Side-chain changes in a minibinder against a DUF5615 family PIN-like protein

The target, a DUF5615 family PIN-like protein from Actinomycetota: MRLLLDANLSPRVAESLRDAGFDAVHVSDLDLLTASDDEIFDRAAEDGLVVVTADSDFGALLTMRRTKSPSVVHLRHVAELVAEVHTDLLVANLPQIAENLNRGAIVSLSPTRLAIRDLPIG

The starting binder, 65 residues long: PPSAEERYYLRLKERVRRMEEKMRRNGPAAVADDDDEDDEGATVIYGQPLLNLLRVVERRRARAQ

Modelled complex:
């Protein structure tokens, strides 16, 4: 499972995930910092990356595309939390959903709720 | 005064305690926000992400001792 963190998450989260043993990069690592959501999705699908984002627009893209990839982890209700907490939440919860993400899924993850939908959606 | 790490842990424990109490009194879905729309075909689990987070923080503290 290889993770691509969107611009709305700190690059420190990607660094900390790597320190915890995850294969993670940030869009800034791939020169995608100013890329459109479509460009990020195309790159993630091509390279087999799981998109991690706090932005709701990726759900709409998956619905329109009706594809089985890329998988998405959508962090919700985390905007007021710091990068350390974003990292800890991911480290704590990614193992439970790894099989779903490997098969193609969109996962909504907040501190109080986990919602898993298999791709394709739409 | 407690360290920043201790304050984070204590706040997390209290947040878990309050969440579990609300779930017991009002049912598990009571901890969801209003804008958490039902996702058609979704599997939904309430409370588990914060419980998993507390477990990770507790294990990290135990290893650091």
């Amino acid at each position: 499972m290889r993770l691509l963190l969107d611009a709305n998450l700190s690059p420190r989260v990607a660094e900390s995930l790597r320190d915890a043993g995850f294969d993670a990069v940030h869009v800034s690592d791939l020169d995608l910092l100013t890329a459109s959501d479509d460009e990020i999705f195309d790159r993630a699908a091509e390279d087999g990356l799981v998109v991690v984002t706090a932005d709701s627009d990726f759900g709409a893209l998956l619905t329109m595309r009706r594809t089985k990839s890329p998988s998405v982890v959508h962090l919700r209700h985390v905007a007021e939390l710091v990068a350390e907490v974003h990292t800890d939440l991911l480290v704590a919860n990614l193992p439970q959903i790894a099989e779903n993400l490997n098969r193609g899924a969109i996962v909504s993850l907040s501190p109080t709720r986990l919602a898993i939908r298999d791709l394709p959606i739409g | 005064p407690p360290s920043a790490e201790e304050r984070y842990y204590l706040r997390l424990k209290e947040r878990v305690r309050r969440m579990e109490e609300k779930m017991r009194r009002n049912g598990p879905a009571a901890v969801a926000d209003d804008d958490d729309e039902d996702d058609e075909g979704a599997t939904v689990i309430y409370g588990q992400p914060l419980l998993n987070l507390l477990r990770v923080v507790e294990r990290r503290r135990a290893r650091a001792q």

The site comprised a helical face of the target from E84 to Q96, a hairpin from S108 to R117 with P111 and T112 at its turn, and a loop carrying R76 and H77. The binder paired a short strand with the hairpin, set its first and third helices against the helical face and the turn, and draped an acidic loop over the target's arginines. All structures and binding outcomes here were predicted by computer, not measured at the bench. Each round made one change to the baseline, the best design up to that point.

1. The first change was N52→Y, in the binder's third helix, where the asparagine lay against target A92 and hydrogen-bonded to N93 and Q96. The variant was predicted to engage the target about as tightly as the baseline, and was not kept. The tyrosine packed on A92 and Q96 without those hydrogen bonds, while binder Q48 picked up a bond to Q96. The gains and losses probably cancelled.

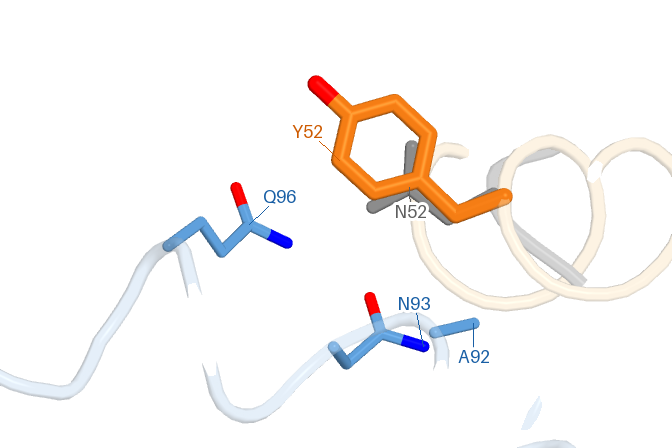
Binder N52→Y beside target A92, N93 and Q96, with the old side chain gray, the new one orange and target residues blue. In every panel, a dashed line is a polar contact in that particular model; the text goes by what most predictions agree on, which may be fewer bonds.

2. E5→D shortened an acidic side chain in the binder's first helix that sat near the like charge of target E84. Predicted binding was comparable, and the baseline stood. The aspartate was still close to E84, so any repulsion presumably remained.

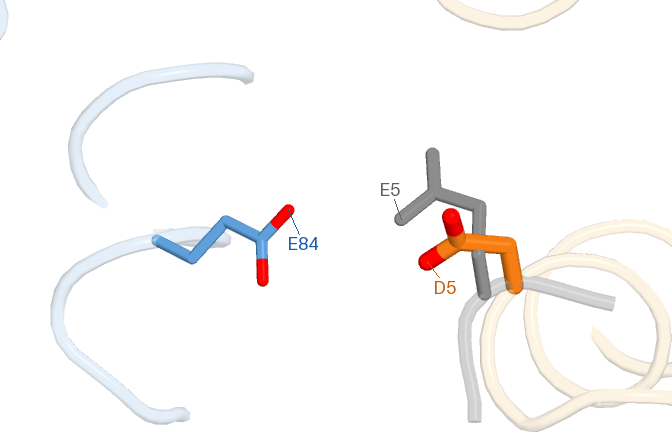
Binder E5→D with target E84.

3. Q48→E put a charge on a residue of the binder's third helix that only grazed target N93 and Q96. This moved predicted binding essentially nowhere, and Q48 stayed. The glutamate was just as peripheral, probably too little engaged for its charge to matter.

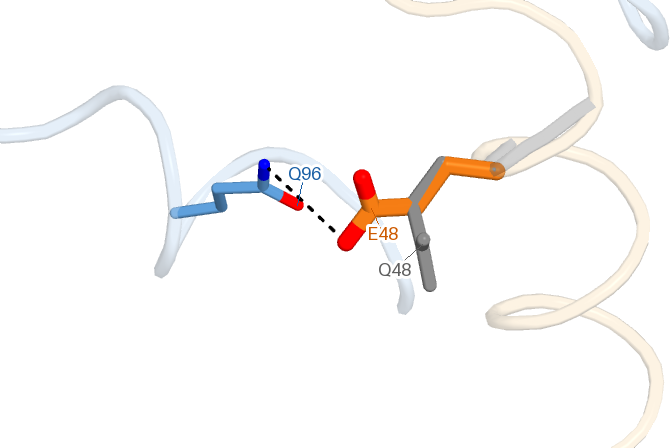
Binder Q48→E with target Q96.

4. D33→A removed a carboxylate from the binder's acidic loop, where it had rested on target H77 and hydrogen-bonded to it. The change was predicted to enhance affinity and entered the baseline. The alanine had no steady contact of its own, but its neighbours shifted: binder A32 packed on target R113, D35 formed a salt bridge with R113, and E37 lay against R76. Binder D35 gave up hydrogen bonds to R76 and H77, and M19 left T112. Releasing the tether to H77 may have let the loop settle better among the arginines.

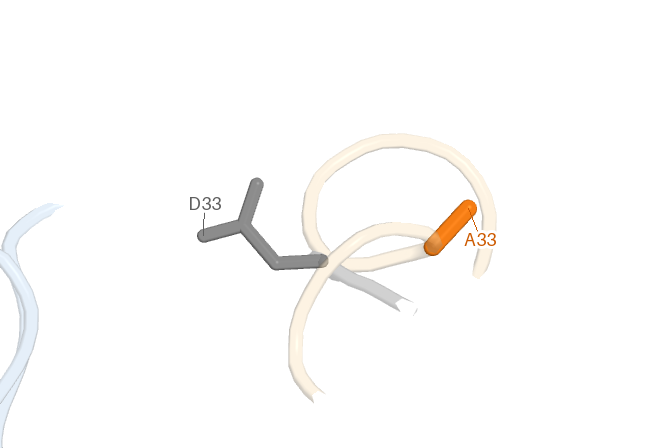
Binder D33→A, with the old binder laid onto the new pose and no target residue near enough to draw.

5. V44→T swapped a methyl for a hydroxyl in the binder's strand, where the valine packed on target R113 and A115. The variant was predicted to bind less tightly than the baseline and was dropped. The threonine kept R113 but lost A115. Since the two side chains have nearly the same shape, the small methyl surface of A115 probably needed a nonpolar partner.

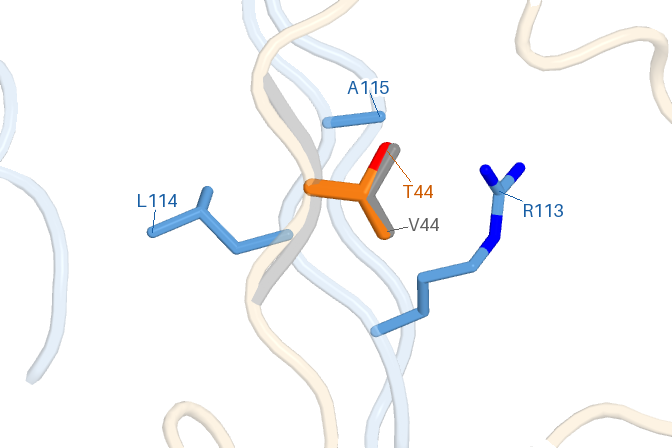
Binder V44→T with target R113, L114 and A115.

6. I45→Q changed the next residue of the binder's strand, which paired backbone to backbone with target L114 and packed against it. Binding was predicted to be better, and this variant, carrying both A33 and Q45, became the baseline. The glutamine preserved the pairing and packing and added a hydrogen bond to target Q96, replacing the one from binder N52. In the loop, binder D38 gained a backbone hydrogen bond to R113 and a salt bridge with R117. Glutamine probably suited the spot because its methylenes could cover L114 while its amide reached a polar partner.

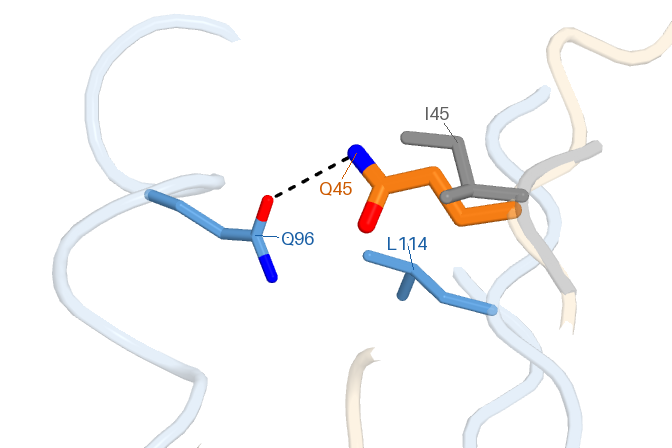
Binder I45→Q with target Q96 and L114.

7. Y8→L replaced a tyrosine in the binder's first helix that lay on target E84 and V85 and hydrogen-bonded to D88. Predicted binding barely moved, and Y8 was retained. The leucine touched only V85, and binder V56 lost its contact with V91. Covering V85 may have been enough here, with the bond to D88 adding little.

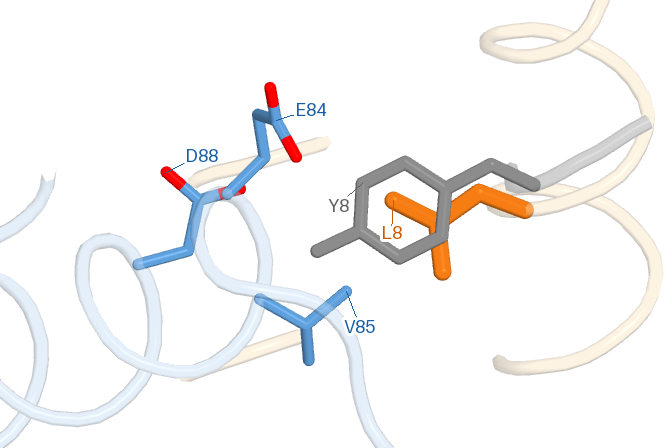
Binder Y8→L with target E84, V85 and D88.

8. V31→A trimmed a residue in the binder's second helix that packed on target T112 and hydrogen-bonded to it through the backbone. The change was predicted to reduce affinity and was discarded. The backbone bond survived, but the packing did not. The acidic loop also shifted its contacts toward target H77, losing the salt bridge from binder D35 to R113 and the contact of E37 with R76. The valine's methyls likely helped seat the helix, and the loop after it, against the hairpin.

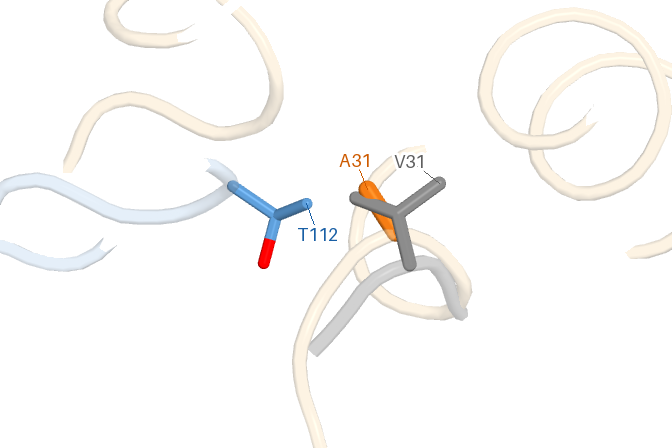
Binder V31→A with target T112.

9. A42→M lengthened a residue just before the binder's strand, where the alanine touched target R117. In the prediction this variant held the target less tightly, so A42 stayed. The methionine spread over target A115, I116 and R117, but binder E37 lost its salt bridge to R117, and D38 its backbone bonds to R113 and R117. The extra bulk seems to have gained packing at the acidic loop's expense.

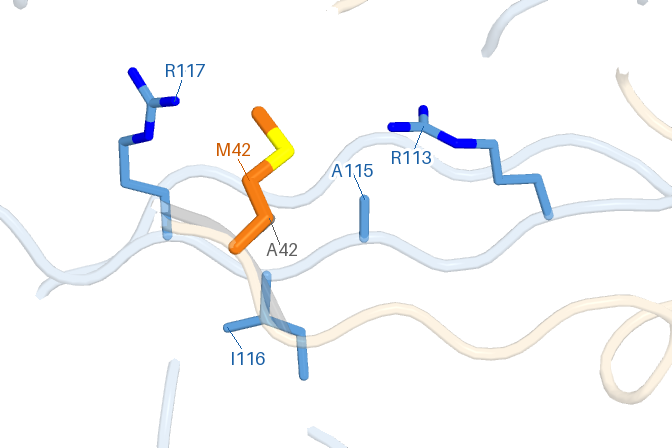
Binder A42→M with target R113, A115, I116 and R117.

10. R15→F put an aromatic ring in the binder's first helix, where the arginine packed on target P111. Binding was predicted to be far poorer, and the baseline was unchanged. The ring still packed on P111, so the local contact did not explain the drop. Farther off, binder V31 lost its backbone bond to T112, and D35 and D36 lost salt bridges to R113 and R76, respectively. The arginine may have helped organize the binder, perhaps by offsetting the loop's negative charge.

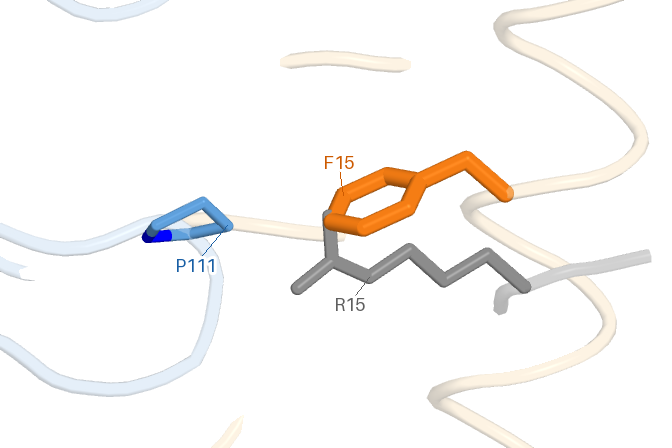
Binder R15→F with target P111.

11. P49→G removed the ring from a proline near the start of the binder's third helix. It had nestled among target L109, P111, R113 and L114, with its backbone hydrogen-bonded to N93. The change pushed predicted binding sharply downward and was rejected. No reliable binding arrangement emerged, so new contacts could not be read. Glycine would both empty that niche and loosen the backbone, and either could have contributed.

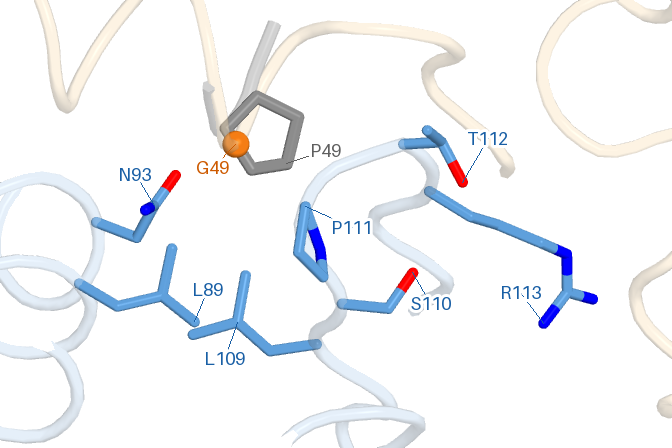
Binder P49→G with target L89, N93 and the L109 to R113 stretch.

12. A42→V placed a branched side chain at the binder alanine that touched target R117. This was computed to be an affinity-reducing change and was not carried forward. The valine made a backbone hydrogen bond with target I116 but no longer packed on R117. Binder D35 lost its salt bridges to R76 and R113, and E37 came off R76. As with methionine, a larger residue here appeared to disturb the loop's hold on the arginines.

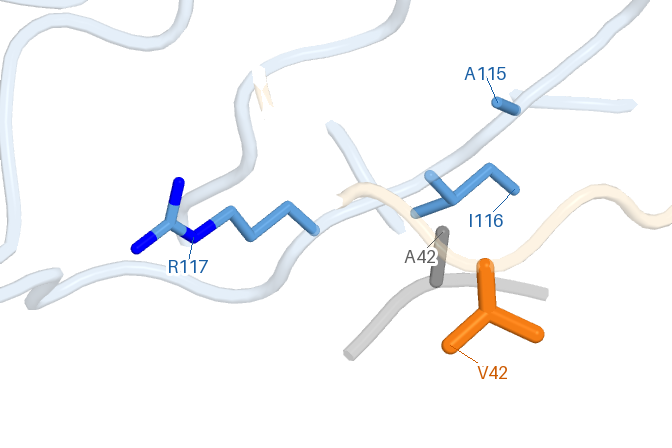
Binder A42→V with target A115, I116 and R117.

13. L53→W enlarged a residue of the binder's third helix that lay on target D88 and L89. The variant was expected to bind about as tightly as the baseline, which kept its leucine. The tryptophan retained those contacts and reached V85 and P111, while binder R15 lost its contact with P111. There was apparently room for the indole, but it partly took over surface that was already covered.

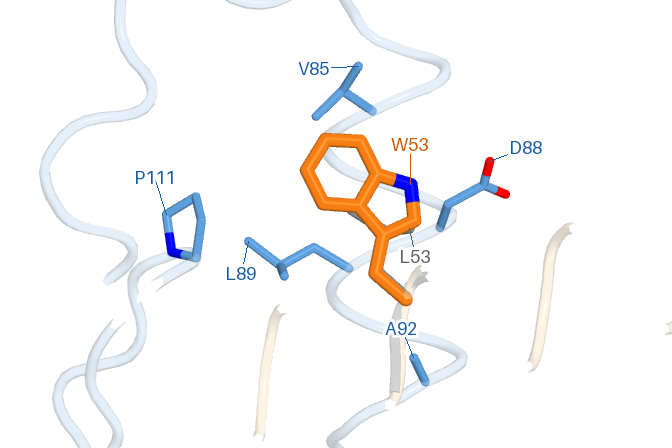
Binder L53→W with target V85, D88, L89, A92 and P111.

14. D39→W replaced an aspartate in the binder's loop that formed a salt bridge with target R113. Predicted binding was poorer, and D39 remained. The tryptophan lay on target I106, S108 and R117. Binder D38 took up a salt bridge with R113, but D35 and E37 lost their interactions with R76. The new packing probably could not repay the lost charge and the rearranged loop.

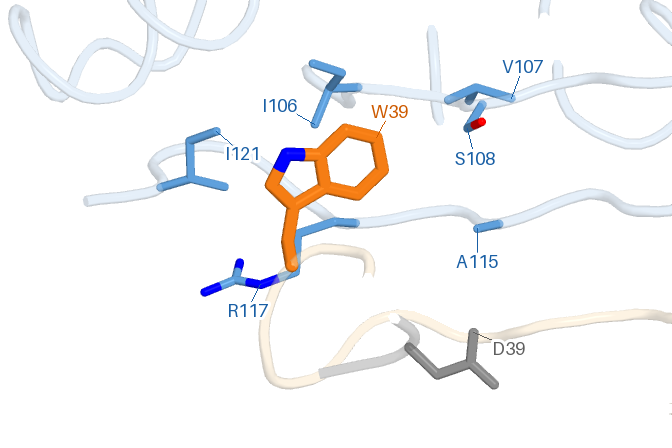
Binder D39→W, with the old binder laid onto the new pose, beside target I106, S108, A115 and R117.

15. P49→Q put a flexible polar side chain in place of the binder proline lodged among target L109, P111, R113 and L114. Predicted binding fell steeply, and the proline was kept. The glutamine touched the same residues and hydrogen-bonded to the backbone of R113, but the backbone bond to N93 was gone, and binder D38 lost bonds to R113 and R117. Together with the glycine result, this suggested that occupying the niche was not enough, and that proline's compact ring and restrained backbone mattered.

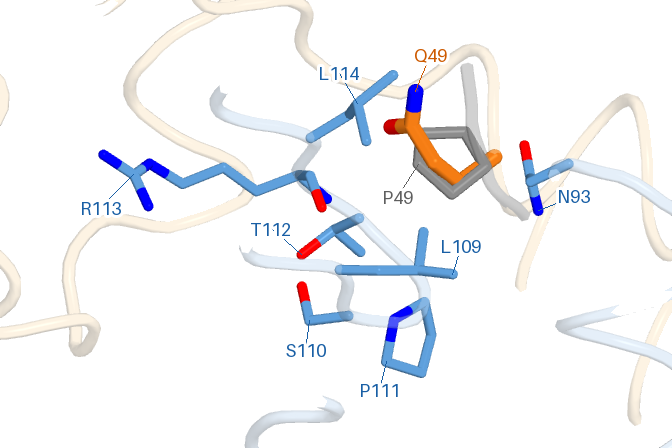
Binder P49→Q with target N93 and the L109 to L114 stretch.

16. L50→F changed the adjoining residue of the binder's third helix, which packed on target P111 and shared a backbone hydrogen bond with it. The predicted effect was a large loss of affinity, and the change was set aside. The complex could not be modelled with confidence, leaving the cause uncertain. A rigid ring may not have fitted where the backbones came so close.

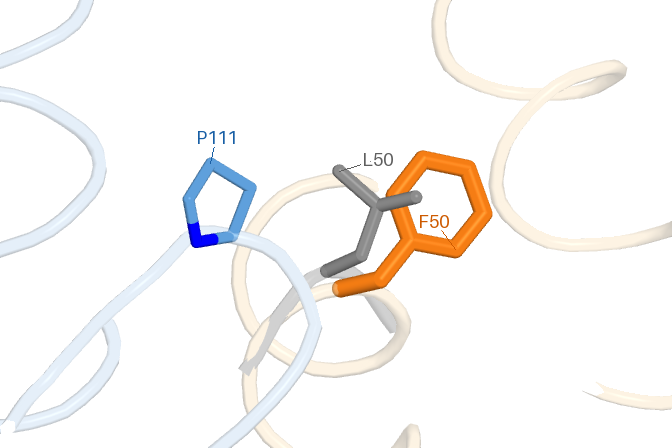
Binder L50→F with target P111.

17. R60→F replaced an arginine farther along the binder's third helix that formed salt bridges with target E84 and D88. The variant was predicted to engage the target far less tightly and was not adopted. It had no dependable pose to inspect. Phenylalanine cannot pair with carboxylates, so losing the positive charge opposite this acidic patch was the likely cause.

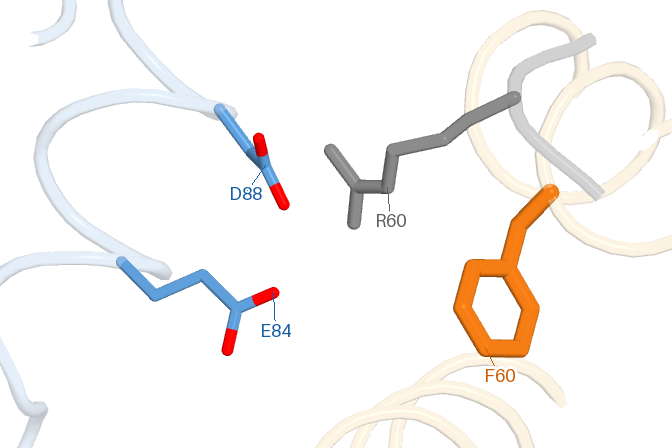
Binder R60→F, with the variant laid onto the earlier design's pose, beside target E84 and D88.

The best design overall came from round 6 and carried D33→A and I45→Q. It was predicted to bind far better than the starting binder, with a confidently modelled interface.

Its sequence: PPSAEERYYLRLKERVRRMEEKMRRNGPAAVAADDDEDDEGATVQYGQPLLNLLRVVERRRARAQ

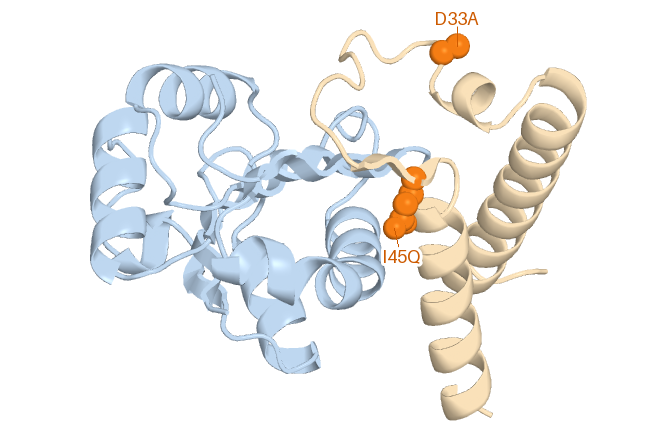
The final complex, with the target pale blue, the binder pale orange and the side chains that differ from the start as orange spheres.

For this target, the predictions favored a binder that paired with the hairpin and fitted closely around its turn. Binder residues 43, 45, 47 and 50 supplied backbone hydrogen bonds, P49 filled the niche by target L109 and L114, and L50 and R15 lay on P111. Glycine or glutamine at 49, and phenylalanine at 15 or 50, carried large predicted penalties. Valine was preferred at binder 31 and 44, against target T112 and A115, while glutamine at 45 served both L114 and Q96.

The predictions also favored matching the target's charges, with binder R60 opposite E84 and D88 and the acidic run from D35 to D39 across R76, R113 and R117. That loop did better with alanine than with an aspartate bonded to H77 at 33, and worse with tryptophan at 39 or anything tried that was larger than alanine at 42. Binder positions 5, 8, 48, 52 and 53 tolerated the changes tested but gained nothing. Added bulk never improved predicted binding, and the models argued most consistently against packing gained at the cost of the loop's grip on the target's arginines.